How can a small helical protein engage a surface where exposed hydrocarbon and aromatic side chains lie among charged ones? That is the problem posed by this largely helical site on a BRA-3-like lectin from Scleractinia, the stony corals. The sequence shown may be a single domain of the protein. Nothing here is measured in a laboratory: structures and outcomes alike are computed.

Target sequence: KQIFIDALKHLFTLYTGICQPGWDYFDGYCYFTSLLSSTWPTAETKCAKMGSNLVTVHNQEENVYIQHRHNGEKSWIGLNDRSVEGSFVWTKKGTSNFSYWAPNQPNNYTDQDCVHTLGAKNGYTWNDVSCDNCFKFTCFKDINECTVKSHRCDVNAACQNTEGSHNCICNAGYEGDGIKCL

Starting minibinder, 69 residues: QSMTSLEQFIEAAESLVDQAEESDDENSVDNFEDALASEYKRLLKEDPDDPDVKGFYRDVQRLIAEYKQ

In silico complex, binder last:
Amino acid sequence: KQIFIDALKHLFTLYTGICQPGWDYFDGYCYFTSLLSSTWPTAETKCAKMGSNLVTVHNQEENVYIQHRHNGEKSWIGLNDRSVEGSFVWTKKGTSNFSYWAPNQPNNYTDQDCVHTLGAKNGYTWNDVSCDNCFKFTCFKDINECTVKSHRCDVNAACQNTEGSHNCICNAGYEGDGIKCL
Amino acid sequence: QSMTSLEQFIEAAESLVDQAEESDDENSVDNFEDALASEYKRLLKEDPDDPDVKGFYRDVQRLIAEYKQ
């Protein structure tokens, strides 16, 4: 019970303090949801100026979250074939095997294309279009949960930040799962 | 100053966690879960697609699931 209580208190701390003003916490990342529309390259530059990237979408829960924040409006994500036509990659070498294309997509074969969301009315699916279209966009950046004093690691464990998460590793002379070290 | 729905939800959750922590009831975590679900439902009446309220609730439900394993 106490481990569960402590995990909840840590979660509350993440939601109230780890992301800068104007950014929102979700599942190990801070997200910026734009109010204005930009072309894809301009959106990428705006994210970079804020120390972040256009979002790499890793799973369906994240996909639904970012689209709900835009209230169902179309929005850019980091997926594009700008470097090699027909070969879609995530910007800034983002890593994800997740994709959620609308039926018959991608279908714009002849030009460099960028990917936007379609919202709940279209099942949260994605479409490719010219990168010169203007849409709202989502930036994201990793957080270091180890900087939060309420992290769940045992007093005899070291906190190690990972992409989108963290690990607890028992110190030398202790054994366990990092949450409890004996 | 007016609180956002997420701020209200976290404040309620903090109060409910304190109650669960102080309780000797074997069902204290189930009572926490039920009370939080009631507050979630109330907040979603105001904005059914609130991504912050939904995201926070999902994270709490994950922790409850881990506890019950």
């Amino acid at each position: 019970k106490q481990i569960f209580i402590d995990a909840l208190k840590h979660l509350f701390t993440l939601y109230t303090g780890i992301c800068q003003p104007g950014w929102d916490y979700f599942d190990g990342y801070c997200y910026f949801t734009s109010l204005l529309s930009s072309t894809w390259p301009t959106a990428e530059t705006k994210c970079a100026k804020m120390g972040s990237n256009l979002v790499t979408v890793h799973n369906q829960e994240e996909n639904v979250y970012i689209q709900h924040r835009h209230n169902g409006e179309k929005s850019w994500i980091g997926l594009n074939d700008r470097s090699v036509e027909g070969s879609f990659v995530w910007t800034k070498k983002g890593t994800s095997n997740f994709s959620y294309w609308a039926p018959n997509q991608p279908n714009n074969y002849t030009d460099q294309d960028c990917v936007h969301t379609l919202g709940a009315k279209n099942g949260y699916t994605w479409n490719d279009v010219s990168c010169d279209n203007c849409f709202k966009f989502t930036c994201f950046k990793d957080i270091n949960e180890c900087t939060v004093k309420s992290h769940r690691c045992d007093v005899n464990a070291a906190c190690q930040n990972t992409e989108g998460s963290h690990n607890c590793i028992c110190n030398a002379g202790y054994e366990g799962d990092g949450i409890k070290c004996l | 100053q007016s609180m956002t729905s997420l701020e209200q939800f976290i404040e309620a959750a903090e109060s409910l966690v304190d109650q669960a922590e102080e309780s000797d009831d074997e069902n204290s975590v189930d009572n926490f879960e039920d009370a939080l679900a009631s507050e979630y439902k109330r907040l979603l009446k105001e904005d059914p697609d609130d991504p912050d309220v939904k995201g926070f609730y999902r994270d709490v439900q994950r922790l409850i699931a881990e506890y019950k394993q």

In the starting model, binder helix 1 runs along target Ile5, Leu8, Lys9 and Phe12, and helix 2 meets target Phe4. Helix 3 covers target Leu11 and Tyr15 and reaches Asp27, Glu61, Tyr65, His68 and Arg69. All substitutions are in the binder. Each candidate is built on and compared with the reference, the best design up to that point.

## Candidate 1

For p.Gly55Ile + p.Tyr67His, the predicted effect on target binding is favorable. Gly55, in helix 3, offers only a backbone hydrogen bond to target Tyr15. Isoleucine exchanges this for packing against target Phe26 and Tyr65, aromatic faces well suited to a branched hydrocarbon. His67 keeps the tyrosine's contact with target Phe4 but not with Lys1, and binder Pro51 loses target Tyr65. The new packing plausibly helps, although neither substitution is tested alone. Both enter the reference.

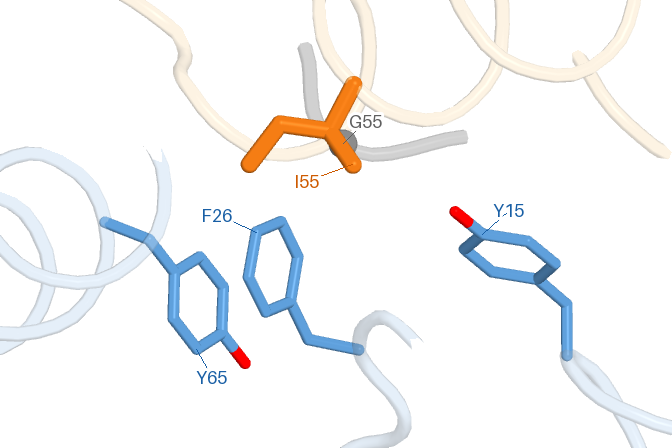
The p.Gly55Ile site with target Tyr15, Phe26 and Tyr65; in the close-ups, the old side chain is gray, the new one orange and target residues blue. These views use one predicted model apiece and draw its polar contacts as dashes; some don't hold up in repeat predictions, and the text doesn't count them.

## Candidate 2

On this prediction, p.Glu21Ala would make binding weaker. Glu21, in helix 1, hydrogen-bonds to target Gln2, forms a salt bridge with Lys9 and rests against Ile5. Alanine retains only the Ile5 contact, which suggests that the carboxylate is useful at this polar edge. Farther away, binder Arg58 also loses its salt bridge to target Asp27. Glu21 stays.

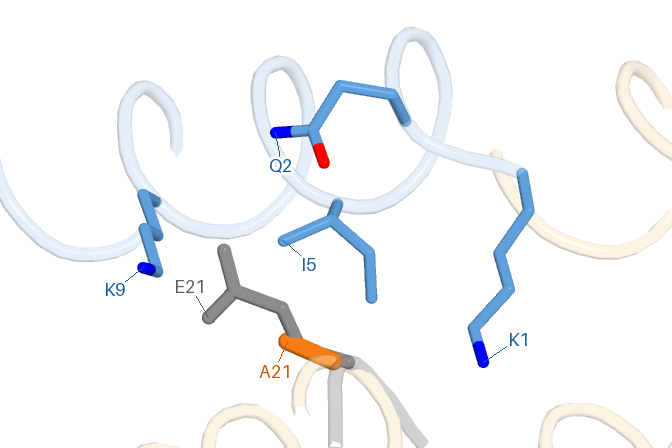
The p.Glu21Ala site with target Lys1, Gln2, Ile5 and Lys9.

## Candidate 3

If the binder takes on p.Ala13Phe, its engagement with the target will likely be impaired. Ala13, in helix 1, sits against target Phe12. The larger ring also reaches target Leu8, and binder Ile10 gains Phe12, but binder Val17 and Phe56 both lose Phe12, and Val60 loses Leu8. The added bulk appears to displace existing packing, and the reference is unchanged.

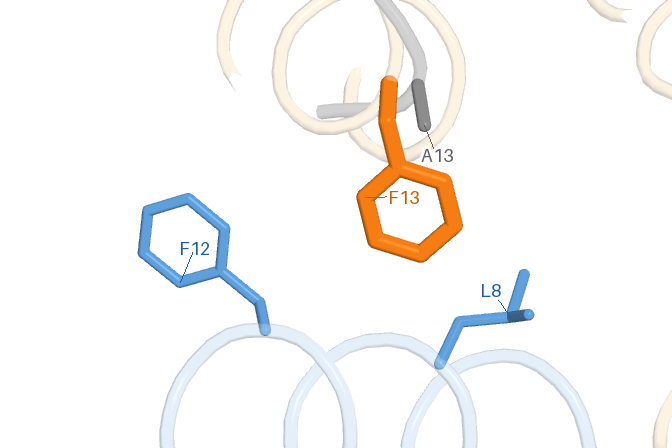
The p.Ala13Phe site with target Leu8 and Phe12.

## Candidate 4

Relative to the reference, p.Ile10Gln + p.Phe56Trp seems to strongly disfavor complex formation in the model. Ile10, in helix 1, normally lies against target Tyr15 and Thr16, while Phe56, in helix 3, meets Leu11, Phe12 and Tyr15. No reliable bound arrangement emerges for the variant. A polar amide or an oversized ring could each disturb this mostly nonpolar patch, but their effects cannot be separated. Neither is kept.

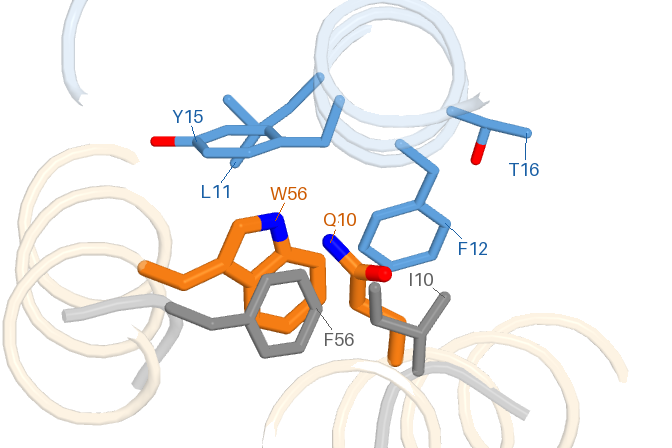
The p.Ile10Gln + p.Phe56Trp sites with target Leu11, Phe12, Tyr15 and Thr16.

## Candidate 5

For p.Arg58Lys, the predicted effect on binding is highly unfavorable. Arg58, in helix 3, forms salt bridges with target Asp27 and Glu61, whereas lysine makes no consistent target contact. Binder Asp52 also loses target Arg69, and binder Ile55 leaves both its aromatic partners. Positive charge alone appears insufficient; arginine's reach and broad, hydrogen-bonding guanidinium group may be what suits this acidic pair. Arg58 is retained.

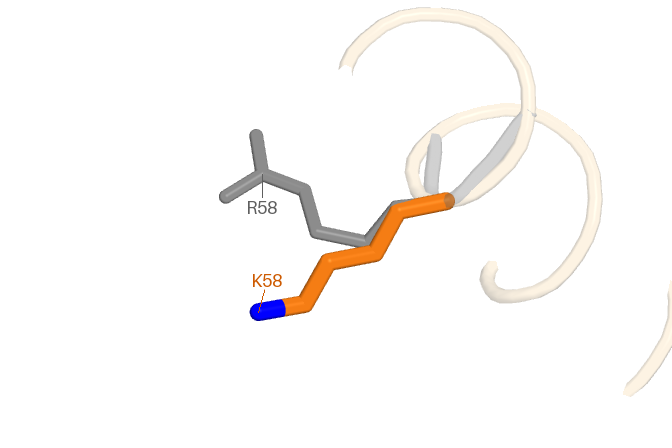
The p.Arg58Lys site, with the old binder laid onto the new pose and no target residue near enough to draw.

## Candidate 6

On this prediction, p.Glu21Thr + p.Arg58Lys would make binding much weaker. Threonine only grazes target Lys1 and Ile5, giving up the glutamate's bonds to Gln2 and Lys9, and Lys58 again finds no stable partner. Since p.Arg58Lys alone gives a large predicted loss, the threonine's share is unclear. The pair is discarded.

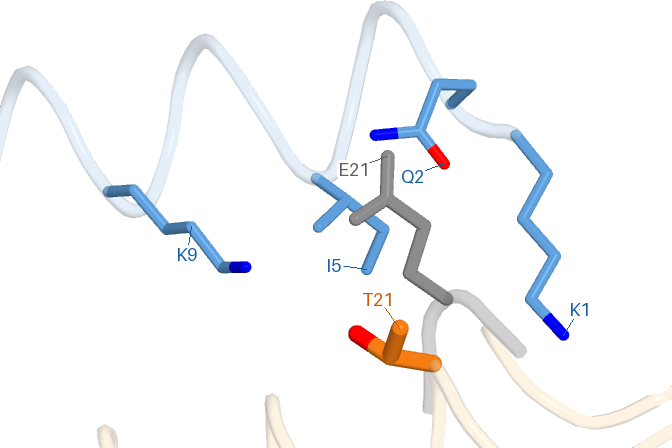
The p.Glu21Thr site with target Lys1, Gln2, Ile5 and Lys9.

## Candidate 7

If the binder takes on p.Phe32Leu + p.Arg58Asn, its engagement will likely be severely impaired. In the reference, Phe32 of helix 2 contacts target Phe4 and Leu8; the variant's position on the target is too uncertain to assign contacts. Leucine offers less surface, and the short, neutral asparagine cannot form salt bridges. Losing Arg58 could suffice as an explanation, leaving the effect of Leu32 unresolved. The reference stands.

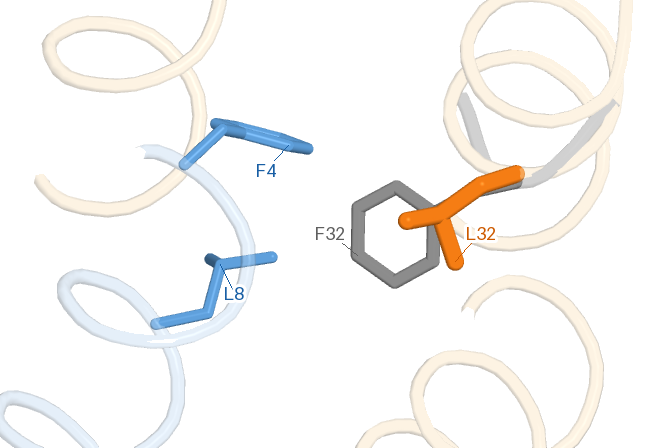
The p.Phe32Leu site with target Phe4 and Leu8, the variant laid onto the earlier design's pose.

## Candidate 8

Relative to the reference, p.Arg58Tyr is predicted to strongly disfavor complex formation. Tyrosine replaces the salt bridges to target Asp27 and Glu61 with no lasting contact. Binder Phe32, Asp52 and Ile55 also lose target Phe4, Arg69 and Phe26, respectively. Bulk and a hydroxyl seem no better a replacement for guanidinium than lysine's amine, so arginine remains.

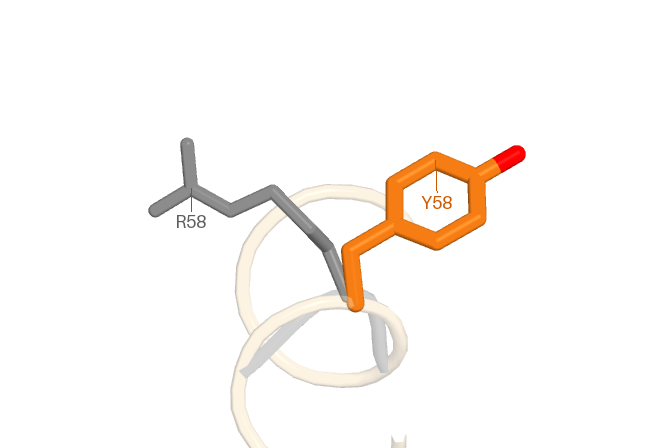
The p.Arg58Tyr site, with the old binder laid onto the new pose and no target residue within drawing range.

## Candidate 9

For p.Pro51Leu, the predicted effect on binding is favorable. In the reference, Pro51 of helix 3 touches only target His68. Leucine keeps that contact and extends to target Tyr65, probably because its longer nonpolar side chain can cover more of these neighboring rings. The substitution joins the reference.

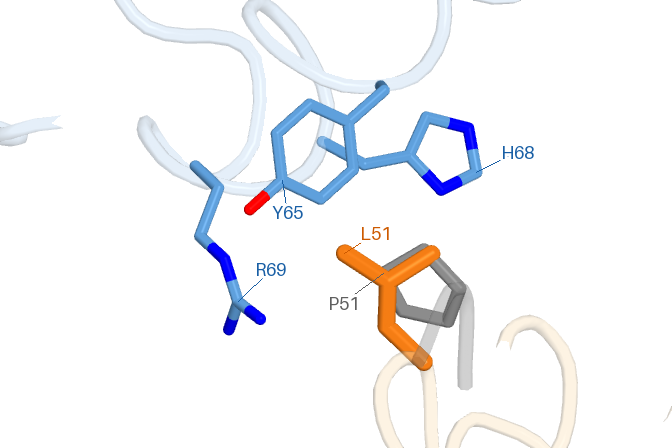
The p.Pro51Leu site with target Tyr65, His68 and Arg69.

## Candidate 10

On this prediction, p.Ala20Leu + p.Ile55Ala would make binding far weaker. Leu20, in helix 1, preserves the backbone hydrogen bond to target Lys1 and adds packing against Lys1, Phe4 and Ile5. However, binder Val17 loses target Ile5, and binder Glu21 loses its bond to target Gln2. Ala55 keeps target Phe26 and gains a backbone bond to Tyr15 but no longer reaches Tyr65. Crowding at one site, thinner packing at the other, or both may be responsible. Neither change is adopted.

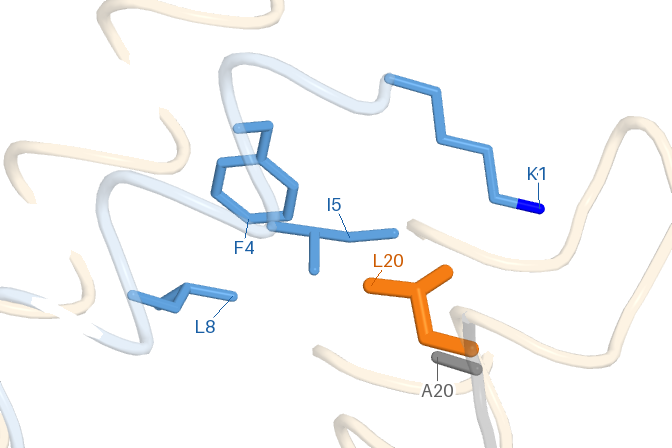
The p.Ala20Leu site with target Lys1, Phe4, Ile5 and Leu8.

## Candidate 11

If the binder takes on p.Val17Leu, its engagement will likely be more or less preserved. Like valine, leucine at this helix 1 position contacts target Ile5, Leu8 and Phe12, though it misses Lys9. Binder Phe56 and Leu63 lose target Leu11 and Phe4, respectively, at no evident net cost. Either aliphatic residue appears to fit, and the reference keeps valine.

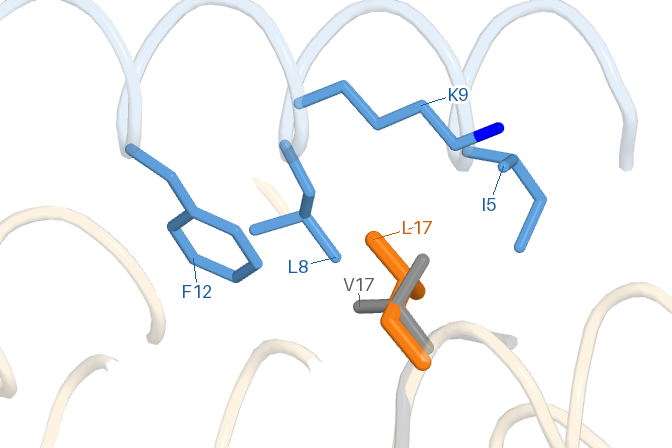
The p.Val17Leu site with target Ile5, Leu8, Lys9 and Phe12.

## Candidate 12

Relative to the reference, p.Ser23Leu + p.Leu63Met seems, as modelled, to disfavor complex formation. Loop residue 23 bonds to target Lys1 through the backbone either way, and leucine adds no contact. In helix 3, Met63 retains target Ala7, Leu8 and Leu11 but loses Phe4. Binder Phe32 also loses target Phe4, and binder Phe56 loses target Leu11. Looser nonpolar packing is a possible cause, attributable to neither substitution alone. Both are dropped.

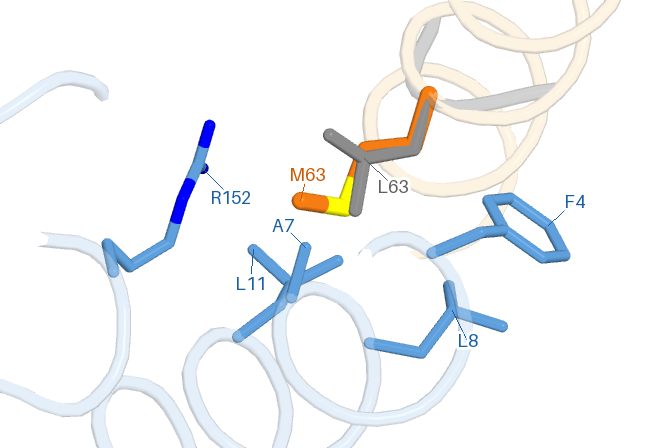
The p.Leu63Met site with target Phe4, Ala7, Leu8, Leu11 and Arg152.

## Candidate 13

For p.Leu51Lys + p.Ile55Lys, the predicted effect on binding is very unfavorable. Lys51 holds no persistent contact where leucine covered target Tyr65 and His68. Lys55 hydrogen-bonds to target Tyr15 instead of packing against Phe26 and Tyr65. The salt bridges from binder Asp52 and Arg58 to target Arg69 and Asp27 also disappear. Together, the charged side chains seem poorly matched to this aromatic surface, and the reference is retained.

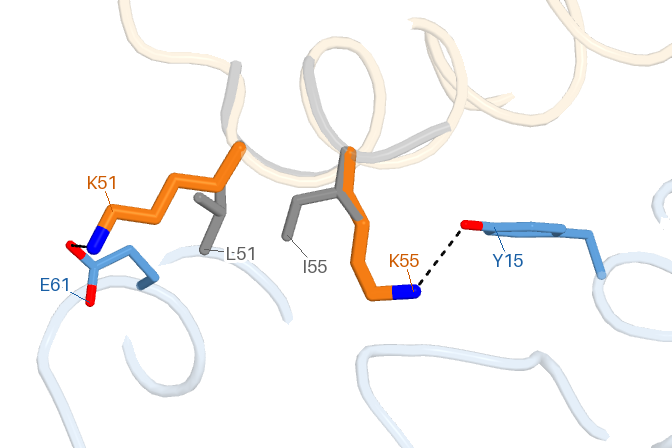
The p.Leu51Lys + p.Ile55Lys sites with target Tyr15 and Glu61, the old binder laid onto the new pose.

## Candidate 14

On this prediction, p.Leu51Gln + p.Val60Lys would make binding much weaker. The variant has no dependable placement on the target. Both helix 3 substitutions put polar groups at sites of hydrocarbon packing: Leu51 against target Tyr65 and His68, and Val60 against target Leu8. Burying a lysine could be especially costly, but that effect is not isolated. Neither is carried forward.

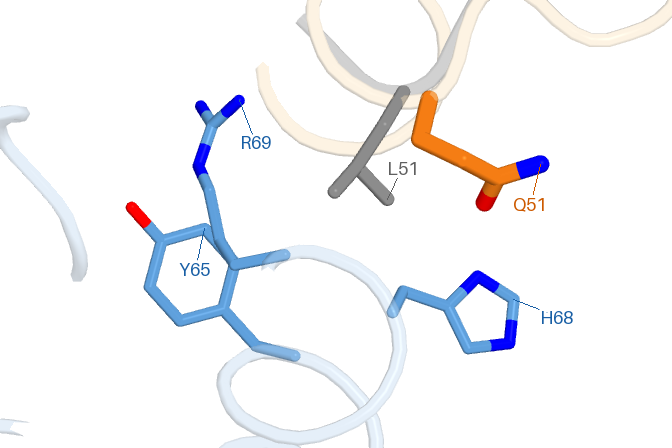
The p.Leu51Gln site with target Tyr65, His68 and Arg69, the variant laid onto the earlier design's pose.

## Candidate 15

If the binder takes on p.Ala20Leu + p.Ile55Lys, its engagement will likely be greatly impaired. Leu20 again adds packing against target Lys1, Phe4 and Ile5, while binder Val17 and Glu21 again lose target Ile5 and Gln2. Lys55 keeps target Phe26 and forms a salt bridge with Asp27, but gives up Tyr65. The new contacts apparently fail to offset the losses. Because Leu20 appears only alongside a change at position 55, its own effect remains unknown. The reference is unchanged.

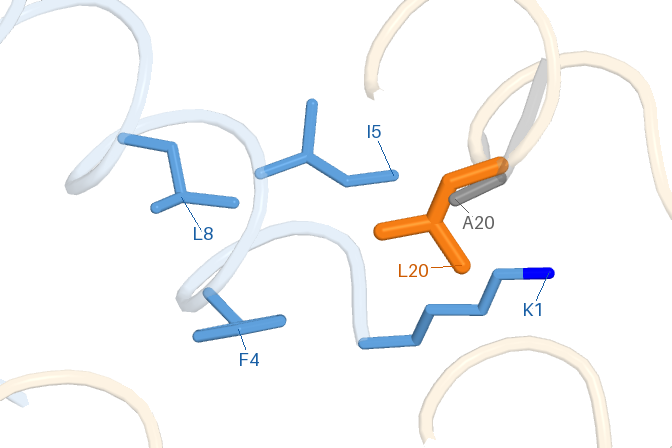
The p.Ala20Leu site in this variant, with target Lys1, Phe4, Ile5 and Leu8.

## Candidate 16

Relative to the reference, p.Val29Ala + p.Asp52Tyr is predicted to favor complex formation. Ala29, in helix 2, touches target Phe4 as valine did. In helix 3, Tyr52 trades the aspartate's salt bridge with target Arg69 for packing against Tyr65, His68 and Arg69, plus a hydrogen bond to His68. Binder Phe56, Val60 and Leu63 lose target Leu11, Leu8 and Phe4, respectively. Tyrosine's combination of ring and hydroxyl plausibly outweighs these losses, although the gain belongs to the pair. Both enter the reference.

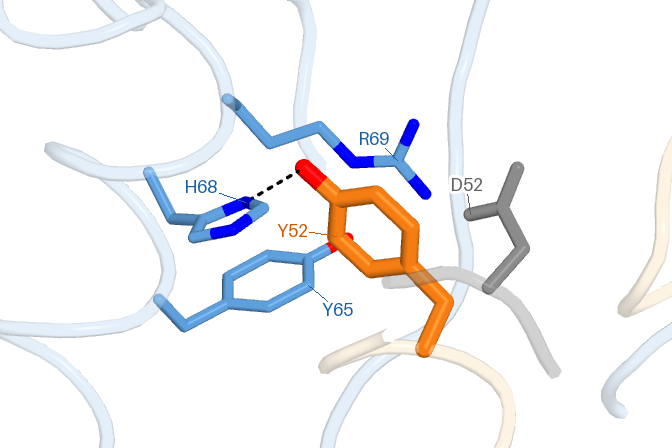
The p.Asp52Tyr site with target Tyr65, His68 and Arg69.

## What the predictions favor

The best design is candidate 16, which carries p.Val29Ala + p.Pro51Leu + p.Asp52Tyr + p.Gly55Ile + p.Tyr67His. Its interface is modelled with confidence, and it is predicted to bind far better than the starting design.

Final sequence: QSMTSLEQFIEAAESLVDQAEESDDENSADNFEDALASEYKRLLKEDPDDLYVKIFYRDVQRLIAEHKQ

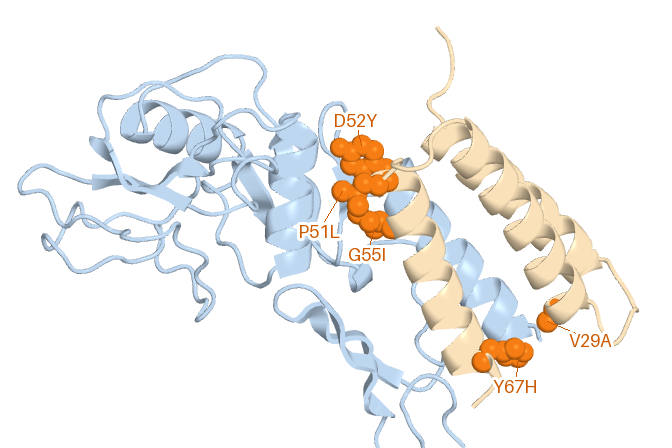
The whole final complex, with the target pale blue, the binder pale orange and side chains that differ from the start as orange spheres.

The predictions favor a closely fitted nonpolar center over target Phe4, Leu8, Leu11, Phe12 and Tyr15. The binder supplies it through Ile10, Phe32, Phe56 and Leu63, with small alanine at position 13 and valine or leucine at 17. Toward target Phe26, Tyr65 and His68, they favor aliphatic side chains at binder positions 51 and 55 and, with Ala29 alongside, tyrosine at 52. The polar edges call for binder Glu21 facing target Gln2 and Lys9, and especially for Arg58 facing the acidic patch, where the final model retains its salt bridge to target Asp27.

The predictions argue against replacing binder Arg58, even with lysine, removing the carboxylate at 21 or placing a bulky ring at 13. Polar or charged side chains at binder positions 10, 51, 55 and 60 also look best avoided, although that evidence comes only from paired substitutions.